# Shaping a helical minibinder for a Streptomyces ANTAR domain protein

A long helical surface poses an awkward chemical problem. Its leucines, valines and alanines offer nonpolar area to bury, but they lie among arginines, glutamines and histidines that need water or a polar partner. A binder has to cover the first kind without stranding the second.

The target here is an ANTAR domain-containing protein from Streptomyces, possibly just one domain of it, and the binder is a 92-residue minibinder that contacts it with two helices. All structures and binding effects described are model predictions, not experimental findings.

Target sequence: MTAPDGAGGVPWSRSVRAQADNLREQAGRLRASADAVTLLGEEGTVLRQRILTHADRAETAARSLERAAESLLGHEAVLAALARKRRESGGAPRIG

Starting binder: EEEEEEEEKAKKNAKQIAAELKKAIEQLEDLIEFEEEVDSLIAKLFKAKGDDDEEVAKKLKKPKKIKKHLREIPPLHAKIAKEMLKLEKELE

Here is the predicted structure of the unmutated complex.
């Protein structure tokens, strides 16, 4: 089976990888926001640190999605091989 | 036969991928909760202490832009988590 799309008709492996890239982009924007915090004192330090922690956690989630995307790519290859074999067994046209 | 071996490999792959997705979904849900804490902190800064509203605004560059950006992120992460949950269910 060609998997239903995650976005715009692409395989799930590419959709998941695109989301990992999106998370990494957002982590970069968060770090830029932390750099924009110029408020001195405890309030500024706490805000900056919490934004940076959020960026680190987003990047960690991105790495988890990257691993899933790699696994999905291999899985999609297996499913494609199964579908081809079933077409050949179930009356698929001869290849000649 | 070869087809049975490939079907078992596919089932093993799907189970492994579902486990990986579950971990990523939990991490995304944790991010959404953490983002709410950051938004709350920024909201306190915008409500500013007494006469210091102008001082906070001067020291926090583009505070409205930062707040807007941080508020856009949680819906994105929630959408990603929903898509990953949908994929996890399709693998079962």
């Amino acid at each position: 089976m060609t998997a239903p799309d995650g976005a715009g008709g692409v395989p799930w492996s590419r959709s998941v990888r695109a989301q990992a890239d999106n998370l990494r982009e957002q982590a970069g924007r968060l770090r830029a926001s932390a750099d924009a915090v110029t408020l001195l004192g405890e309030e500024g330090t706490v805000l900056r640190q919490r934004i940076l922690t959020h960026a680190d956690r987003a990047e960690t989630a991105a790495r988890s999605l990257e691993r899933a995307a790699e696994s999905l790519l291999g899985h999609e290859a297996v499913l494609a091989a199964l579908a081809r074999k079933r077409r050949e067994s179930g009356g698929a046209p001869r290849i000649g | 036969e070869e087809e049975e071996e490939e079907e078992e490999k596919a089932k093993k792959n799907a189970k492994q991928i579902a486990a990986e997705l579950k971990k990523a979904i939990e991490q995304l849900e944790d991010l959404i909760e953490f983002e709410e804490e950051v938004d709350s902190l920024i909201a306190k800064l915008f409500k500013a202490k007494g006469d210091d509203d102008e001082e906070v605004a001067k020291k926090l560059k583009k505070p409205k832009k930062i707040k807007k950006h941080l508020r856009e992120i949680p819906p994105l992460h929630a959408k990603i988590a929903k898509e990953m949950l949908k994929l996890e269910k399709e693998l079962e």

Each variant is compared with the parent sequence, meaning the best design so far. Substitutions are always in the binder.

## 1. I73N

I73, in the binder's second helix, packs against the target's L30. With asparagine in its place, the modelled interface improves, and this variant becomes the parent sequence.

N73 only grazes target Q26, but binder H77 gains a hydrogen bond to that glutamine, while binder K59 loses its hydrogen bonds to target T38 and L39. A small polar side chain may suit the neighborhood of Q26 and let the helix settle differently.

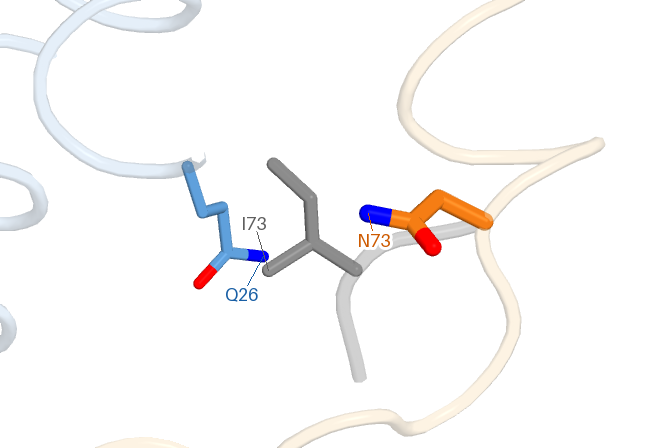
I73N near target Q26, with the old side chain in gray, the new one in orange and the target residue in blue. Dashes in these pictures mark polar contacts in a single prediction; the description keeps to bonds found in a majority of the models.

## 2. E83F

Further along the second helix, E83 forms a hydrogen bond with target Q19. Changing it to phenylalanine is predicted to destabilize the complex greatly, so the parent sequence stays.

The model finds no reliable binding arrangement, leaving no new contacts to interpret. Phenylalanine cannot replace the carboxylate as a hydrogen-bond partner, and losing that polar pairing is a plausible cause.

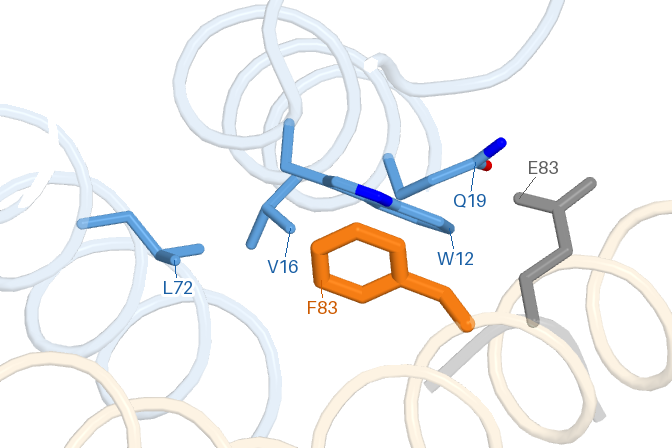
E83F with target W12, V16, Q19 and L72.

## 3. E2Q/E83V

E2, at the start of the first helix, has no lasting target contact in this parent sequence, whereas E83 bonds to target Q19. With glutamine and valine at these positions, the modelled interaction gets much weaker, and neither is kept.

Again the binder cannot be placed with confidence. The two effects are not separated, but position 83 is the likelier source. Valine is much smaller than phenylalanine and equally nonpolar, which points to the missing polar group more than to excess bulk.

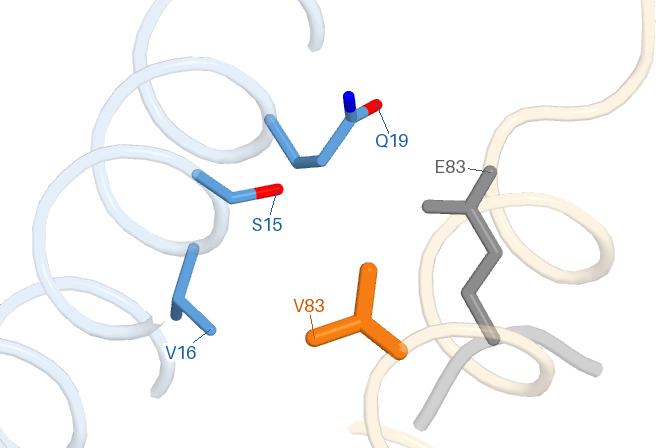
E83V with target S15, V16 and Q19.

## 4. L41I/L87F

L41 in the first helix rests on target L47 and R50, and L87 in the second rests on target W12 and L72. When they become isoleucine and phenylalanine, the modelled interface deteriorates sharply. The parent sequence is retained.

The binder shifts on the target. I41 keeps only L47, and F87 moves to target M1, H75 and L79, leaving binder I80 against W12 and L72. The hydrogen bonds from binder E20 to target S71 and binder H77 to target Q26 disappear. Both substitutions preserve hydrophobicity, so shape is the probable issue, though either could be responsible.

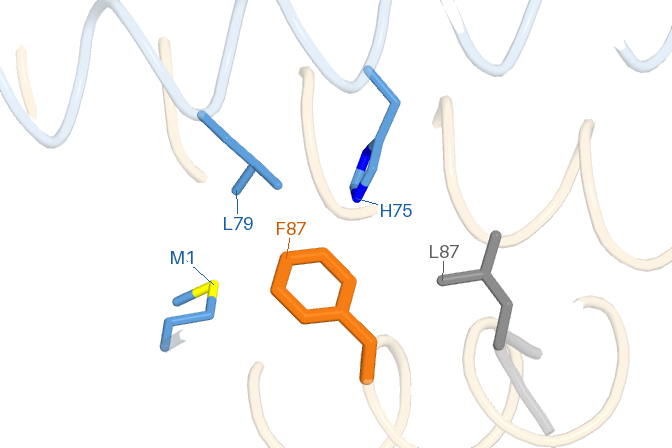
L87F with target M1, H75 and L79.

## 5. I80K

I80 sits in the second helix against target Q19 and L23. Lysine here is predicted to destabilize the complex severely and is not carried forward.

No dependable docking emerges. Isoleucine presumably seals the nonpolar surface around L23, and a lysine in that space would have to give up water around its charge with no evident acidic partner to compensate.

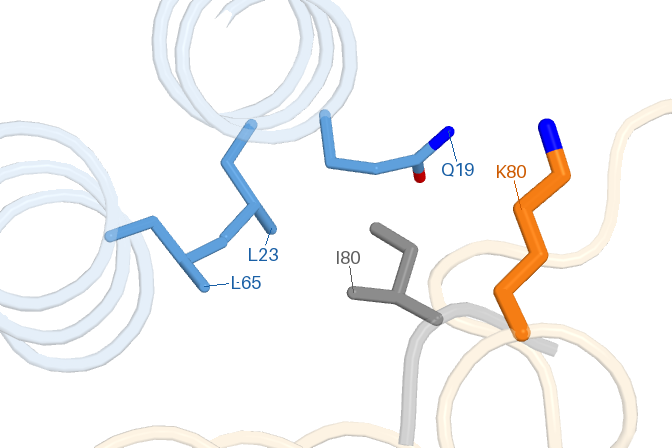
I80K with target Q19, L23 and L65.

## 6. H69L

H69, one turn before position 73, packs on target R29. With leucine, the modelled interaction gets stronger, and the parent sequence now carries H69L/I73N.

L69 keeps R29 and also reaches target L30, the residue that I73 once covered. Leucine probably suits both that neighbor and the aliphatic stem of the arginine. Elsewhere, binder E20 and P63 gain packing on target R67 and A36, respectively, and binder V38 leaves target R50. The bond from binder H77 to target Q26 also goes, so it appears dispensable.

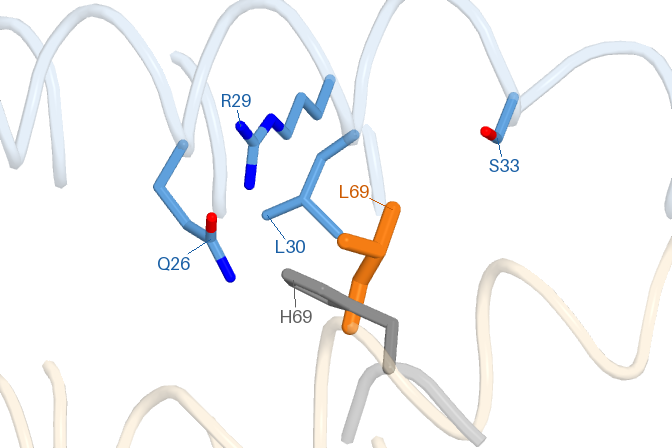
H69L with target Q26, R29, L30 and S33.

## 7. L60V/L87S

These leucines lie toward opposite ends of the second helix, L60 against target L40 and L87 against target W12 and L72. Shortening them to valine and serine makes the modelled interaction far weaker, and both leucines stay.

V60 contacts target V37, S87 has no persistent partner, and the binder moves. Binder D53 and V56 come against target L40 as binder P63 leaves it, and binder E35 loses its hydrogen bond to target H54. Both replacements tried at position 87 give up W12 and L72, suggesting that leucine fits there particularly well, although neither is tested alone.

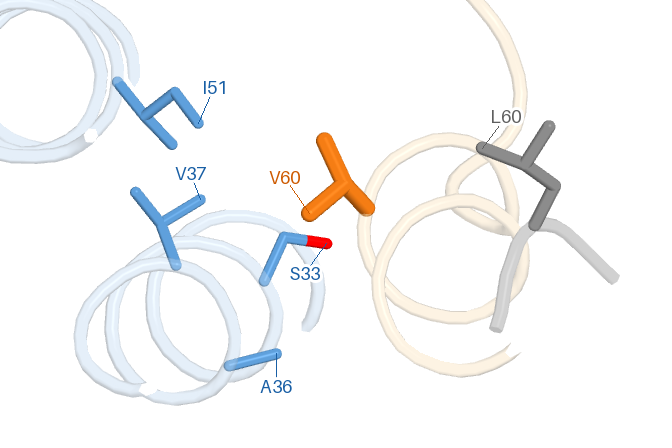
L60V with target S33, A36, V37 and I51.

## 8. A14E/L31H

In the first helix, A14 just brushes target H75, while L31 nestles against target H54, R57 and A58. With glutamate and histidine installed, the modelled interface deteriorates, and the variant is set aside.

E14 packs on H75, but H31 makes no stable contact. Binder E35 also loses target H54, and binder I42 loses target L47. The damage clusters around the middle and later part of the helix, which implicates the rigid, polar histidine without proving it responsible.

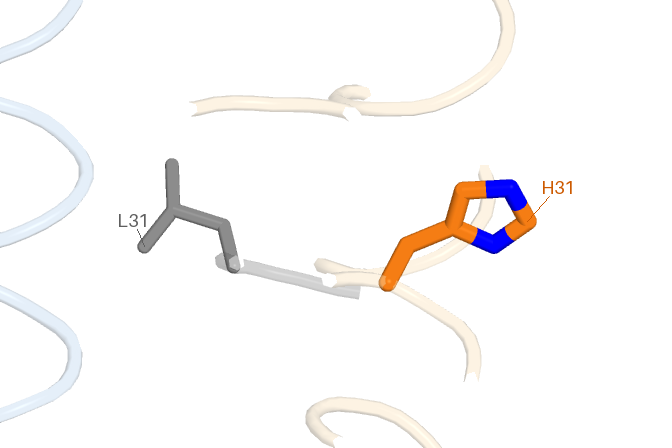
L31H, with no target residue close enough to be drawn.

## 9. E2D/E7A

In the current parent sequence, E2 forms a salt bridge with target K85. E7 forms another with target R86 and packs on target L82. Substituting aspartate and alanine leaves the modelled interaction about as strong as before, so the parent sequence stands.

D2 and A7 make only glancing contact with K85 and L82, respectively. Exposed salt bridges compete with water and often contribute little, which may explain why these can be spared.

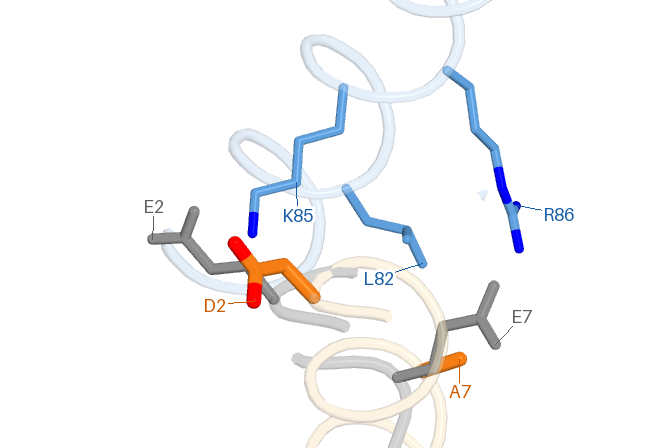
E2D/E7A with target L82, K85 and R86.

## 10. E88A

E88, late in the second helix, has no consistent contact with the target. The modelled interface is essentially unchanged with alanine, which is not adopted.

A88 is likewise out of contact, and binder E20 loses its packing on target R67 at no apparent cost. Position 88 probably faces solvent, where either helix-friendly residue will serve.

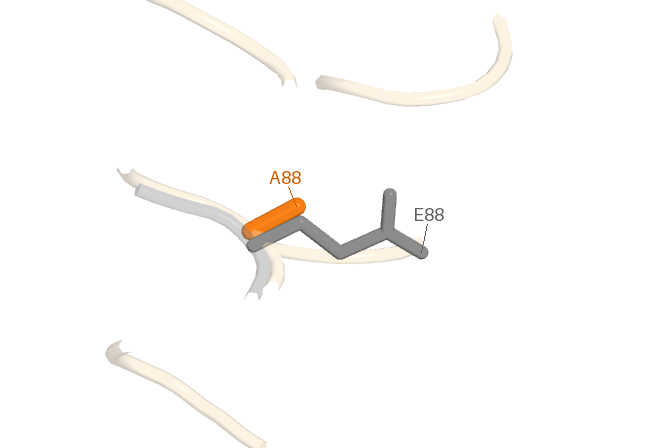
E88A, with no target residue near enough to be drawn.

## 11. K86E

Nearby, K86 also lacks a regular target partner. Reversing its charge is predicted neither to stabilize nor to destabilize the complex appreciably, and the lysine remains.

E86 finds no partner either. Although it adjoins the packed binder residue L87, one step along a helix turns a side chain by about 100 degrees, likely enough to point it away from the interface.

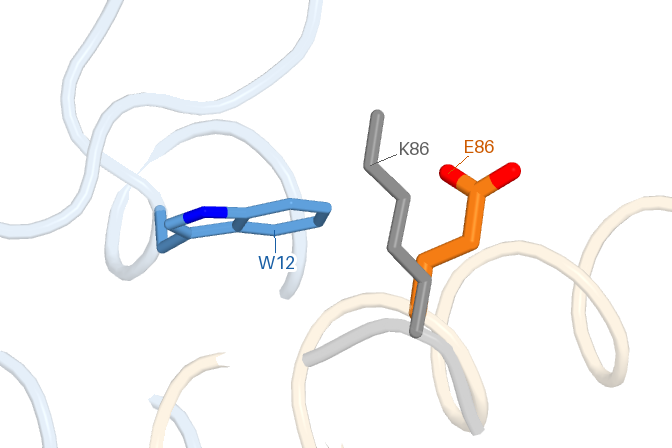
K86E with target W12.

## 12. K9Q/I66L

K9 in the first helix leans on target V78, and I66 in the second packs against target S33 and I51. With glutamine and leucine, the modelled interaction holds roughly steady. The parent sequence is unchanged.

Q9 lets go of V78, while L66 keeps both of isoleucine's partners. The V78 contact seems minor, and the space at position 66 apparently accepts either branching pattern.

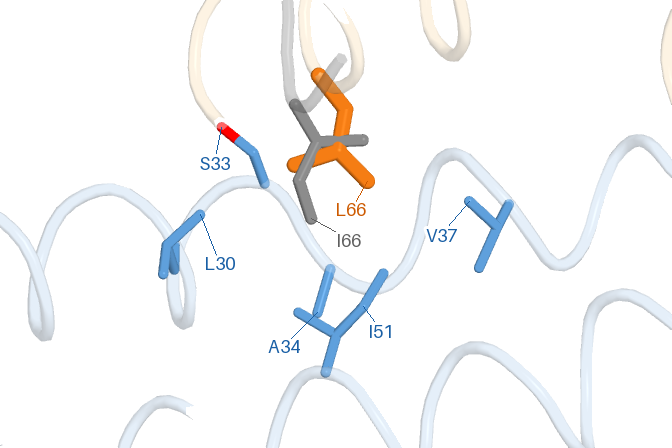
I66L with target L30, S33, A34, V37 and I51.

## 13. I17W

I17, in the first helix, fits against target S71, L72 and H75. On replacing it with tryptophan, the modelled interface deteriorates drastically, so isoleucine is kept.

The model no longer settles on a convincing complex. The indole ring is probably too large for this space and holds the helices apart. A bigger hydrophobic side chain helps only where there is room for it.

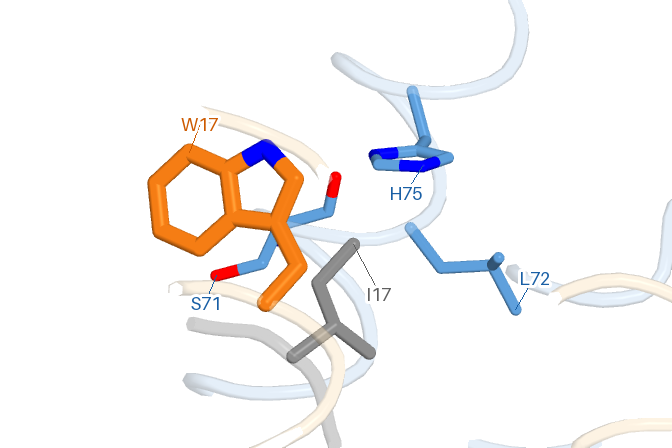
I17W with target S71, L72 and H75.

## 14. E20Q

A turn later, E20 packs on target R67 and A68 and forms a hydrogen bond with target S71. Its neutral counterpart, glutamine, makes little difference to the modelled interaction and is not taken up.

Q20 loses R67 but preserves both the A68 contact and the bond to S71. Since an amide can also pair with a serine hydroxyl, the negative charge seems unnecessary here.

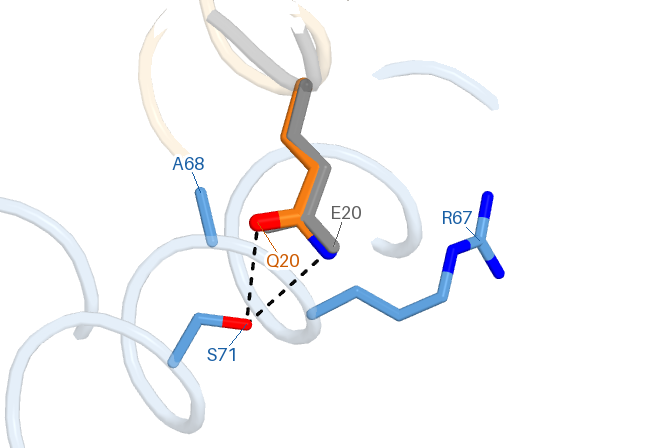
E20Q with target R67, A68 and S71.

## 15. N13S

N13 in the first helix lies against target H75. With serine, the predicted stability of the complex stays about the same, and so does the parent sequence.

S13 retains the packing and adds a hydrogen bond to H75, while binder I66 picks up target A34. The new bond may simply replace one that each group would otherwise make with water.

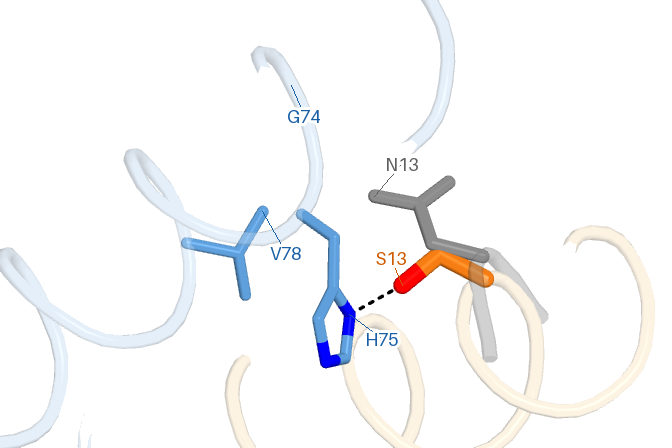
N13S with target G74, H75 and V78.

## 16. A14S

A14, at the fringe of target H75, becomes serine. The modelled interface neither improves nor deteriorates noticeably, and alanine stays.

S14 forms a hydrogen bond with H75. As at position 13, an extra bond to this histidine brings no predicted benefit, perhaps because the cost of shedding water cancels it.

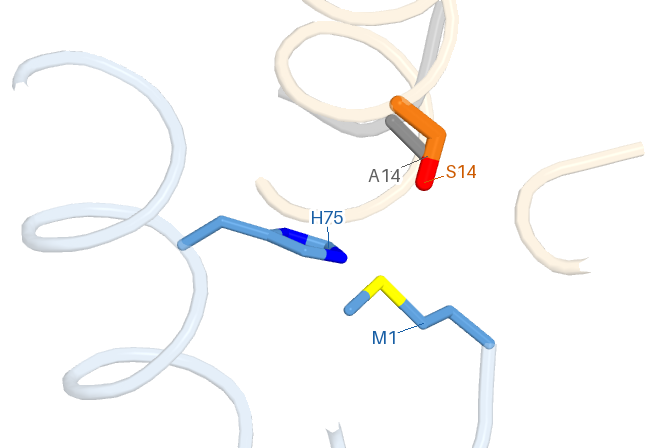
A14S with target M1 and H75.

## 17. E2S/L41M

E2 pairs with target K85 through a salt bridge, and L41 packs on target L47 and R50. Changing them to serine and methionine is predicted to stabilize the complex, and both enter the parent sequence.

S2 hardly reaches K85, and M41 has the same partners as leucine, so the contacts do not explain the gain. Flexible methionine may fit L47 and R50 more closely, or serine may suit the start of the helix. Neither substitution can be credited alone.

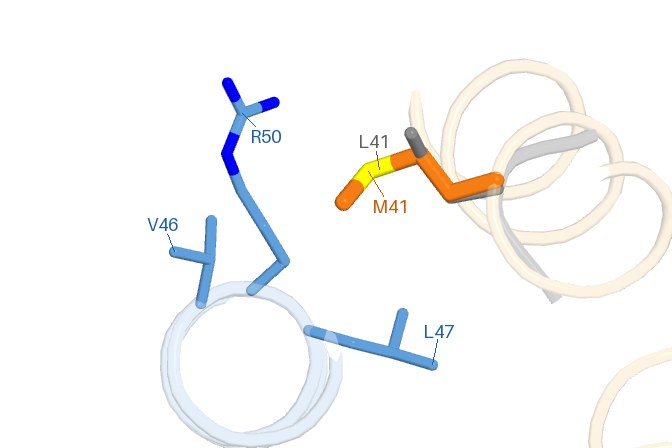
L41M with target V46, L47 and R50.

## What this target wants from a binder

The best design overall is E2S/L41M/H69L/I73N. Its modelled interaction is much stronger than that of the starting binder, and its interface is predicted with confidence.

Final binder: ESEEEEEEKAKKNAKQIAAELKKAIEQLEDLIEFEEEVDSMIAKLFKAKGDDDEEVAKKLKKPKKIKKLLRENPPLHAKIAKEMLKLEKELE

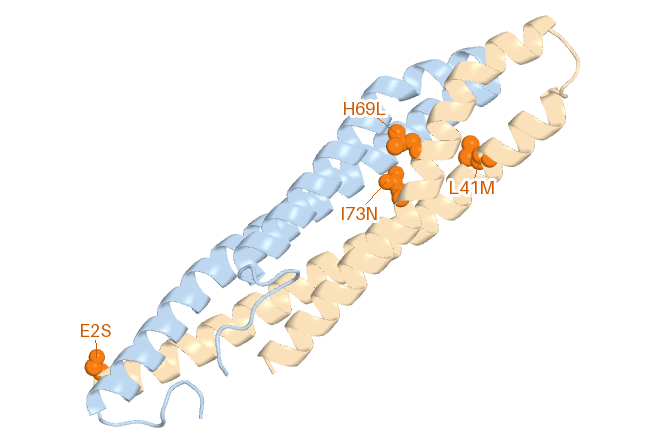
The whole final complex, with the target in pale blue, the binder in pale orange and the side chains that differ from the start as orange spheres.

The predictions favor a long strip of medium-sized aliphatic side chains. Binder I17 against target S71, L72 and H75, I80 against target Q19 and L23, and L69 against target R29 have the clearest support. Paired substitutions give less direct support to binder L31 against target H54, R57 and A58, L87 against target W12 and L72, and methionine at 41 against target L47 and R50. Position 66 appears to take isoleucine or leucine.

Polar groups are favored at particular places. The models prefer glutamate at binder position 83, where it bonds to target Q19, and asparagine over isoleucine at 73. At position 20, either glutamate or glutamine satisfies target S71.

The predictions argue against a bulky ring at binder position 17, a lysine's charge at 80 and a nonpolar residue at 83, and more tentatively against replacing the leucines at 31 and 87. They show little sensitivity to charge at binder positions 86 and 88 or to the salt bridges from positions 2 and 7, and no reward for extra hydrogen bonds to target H75.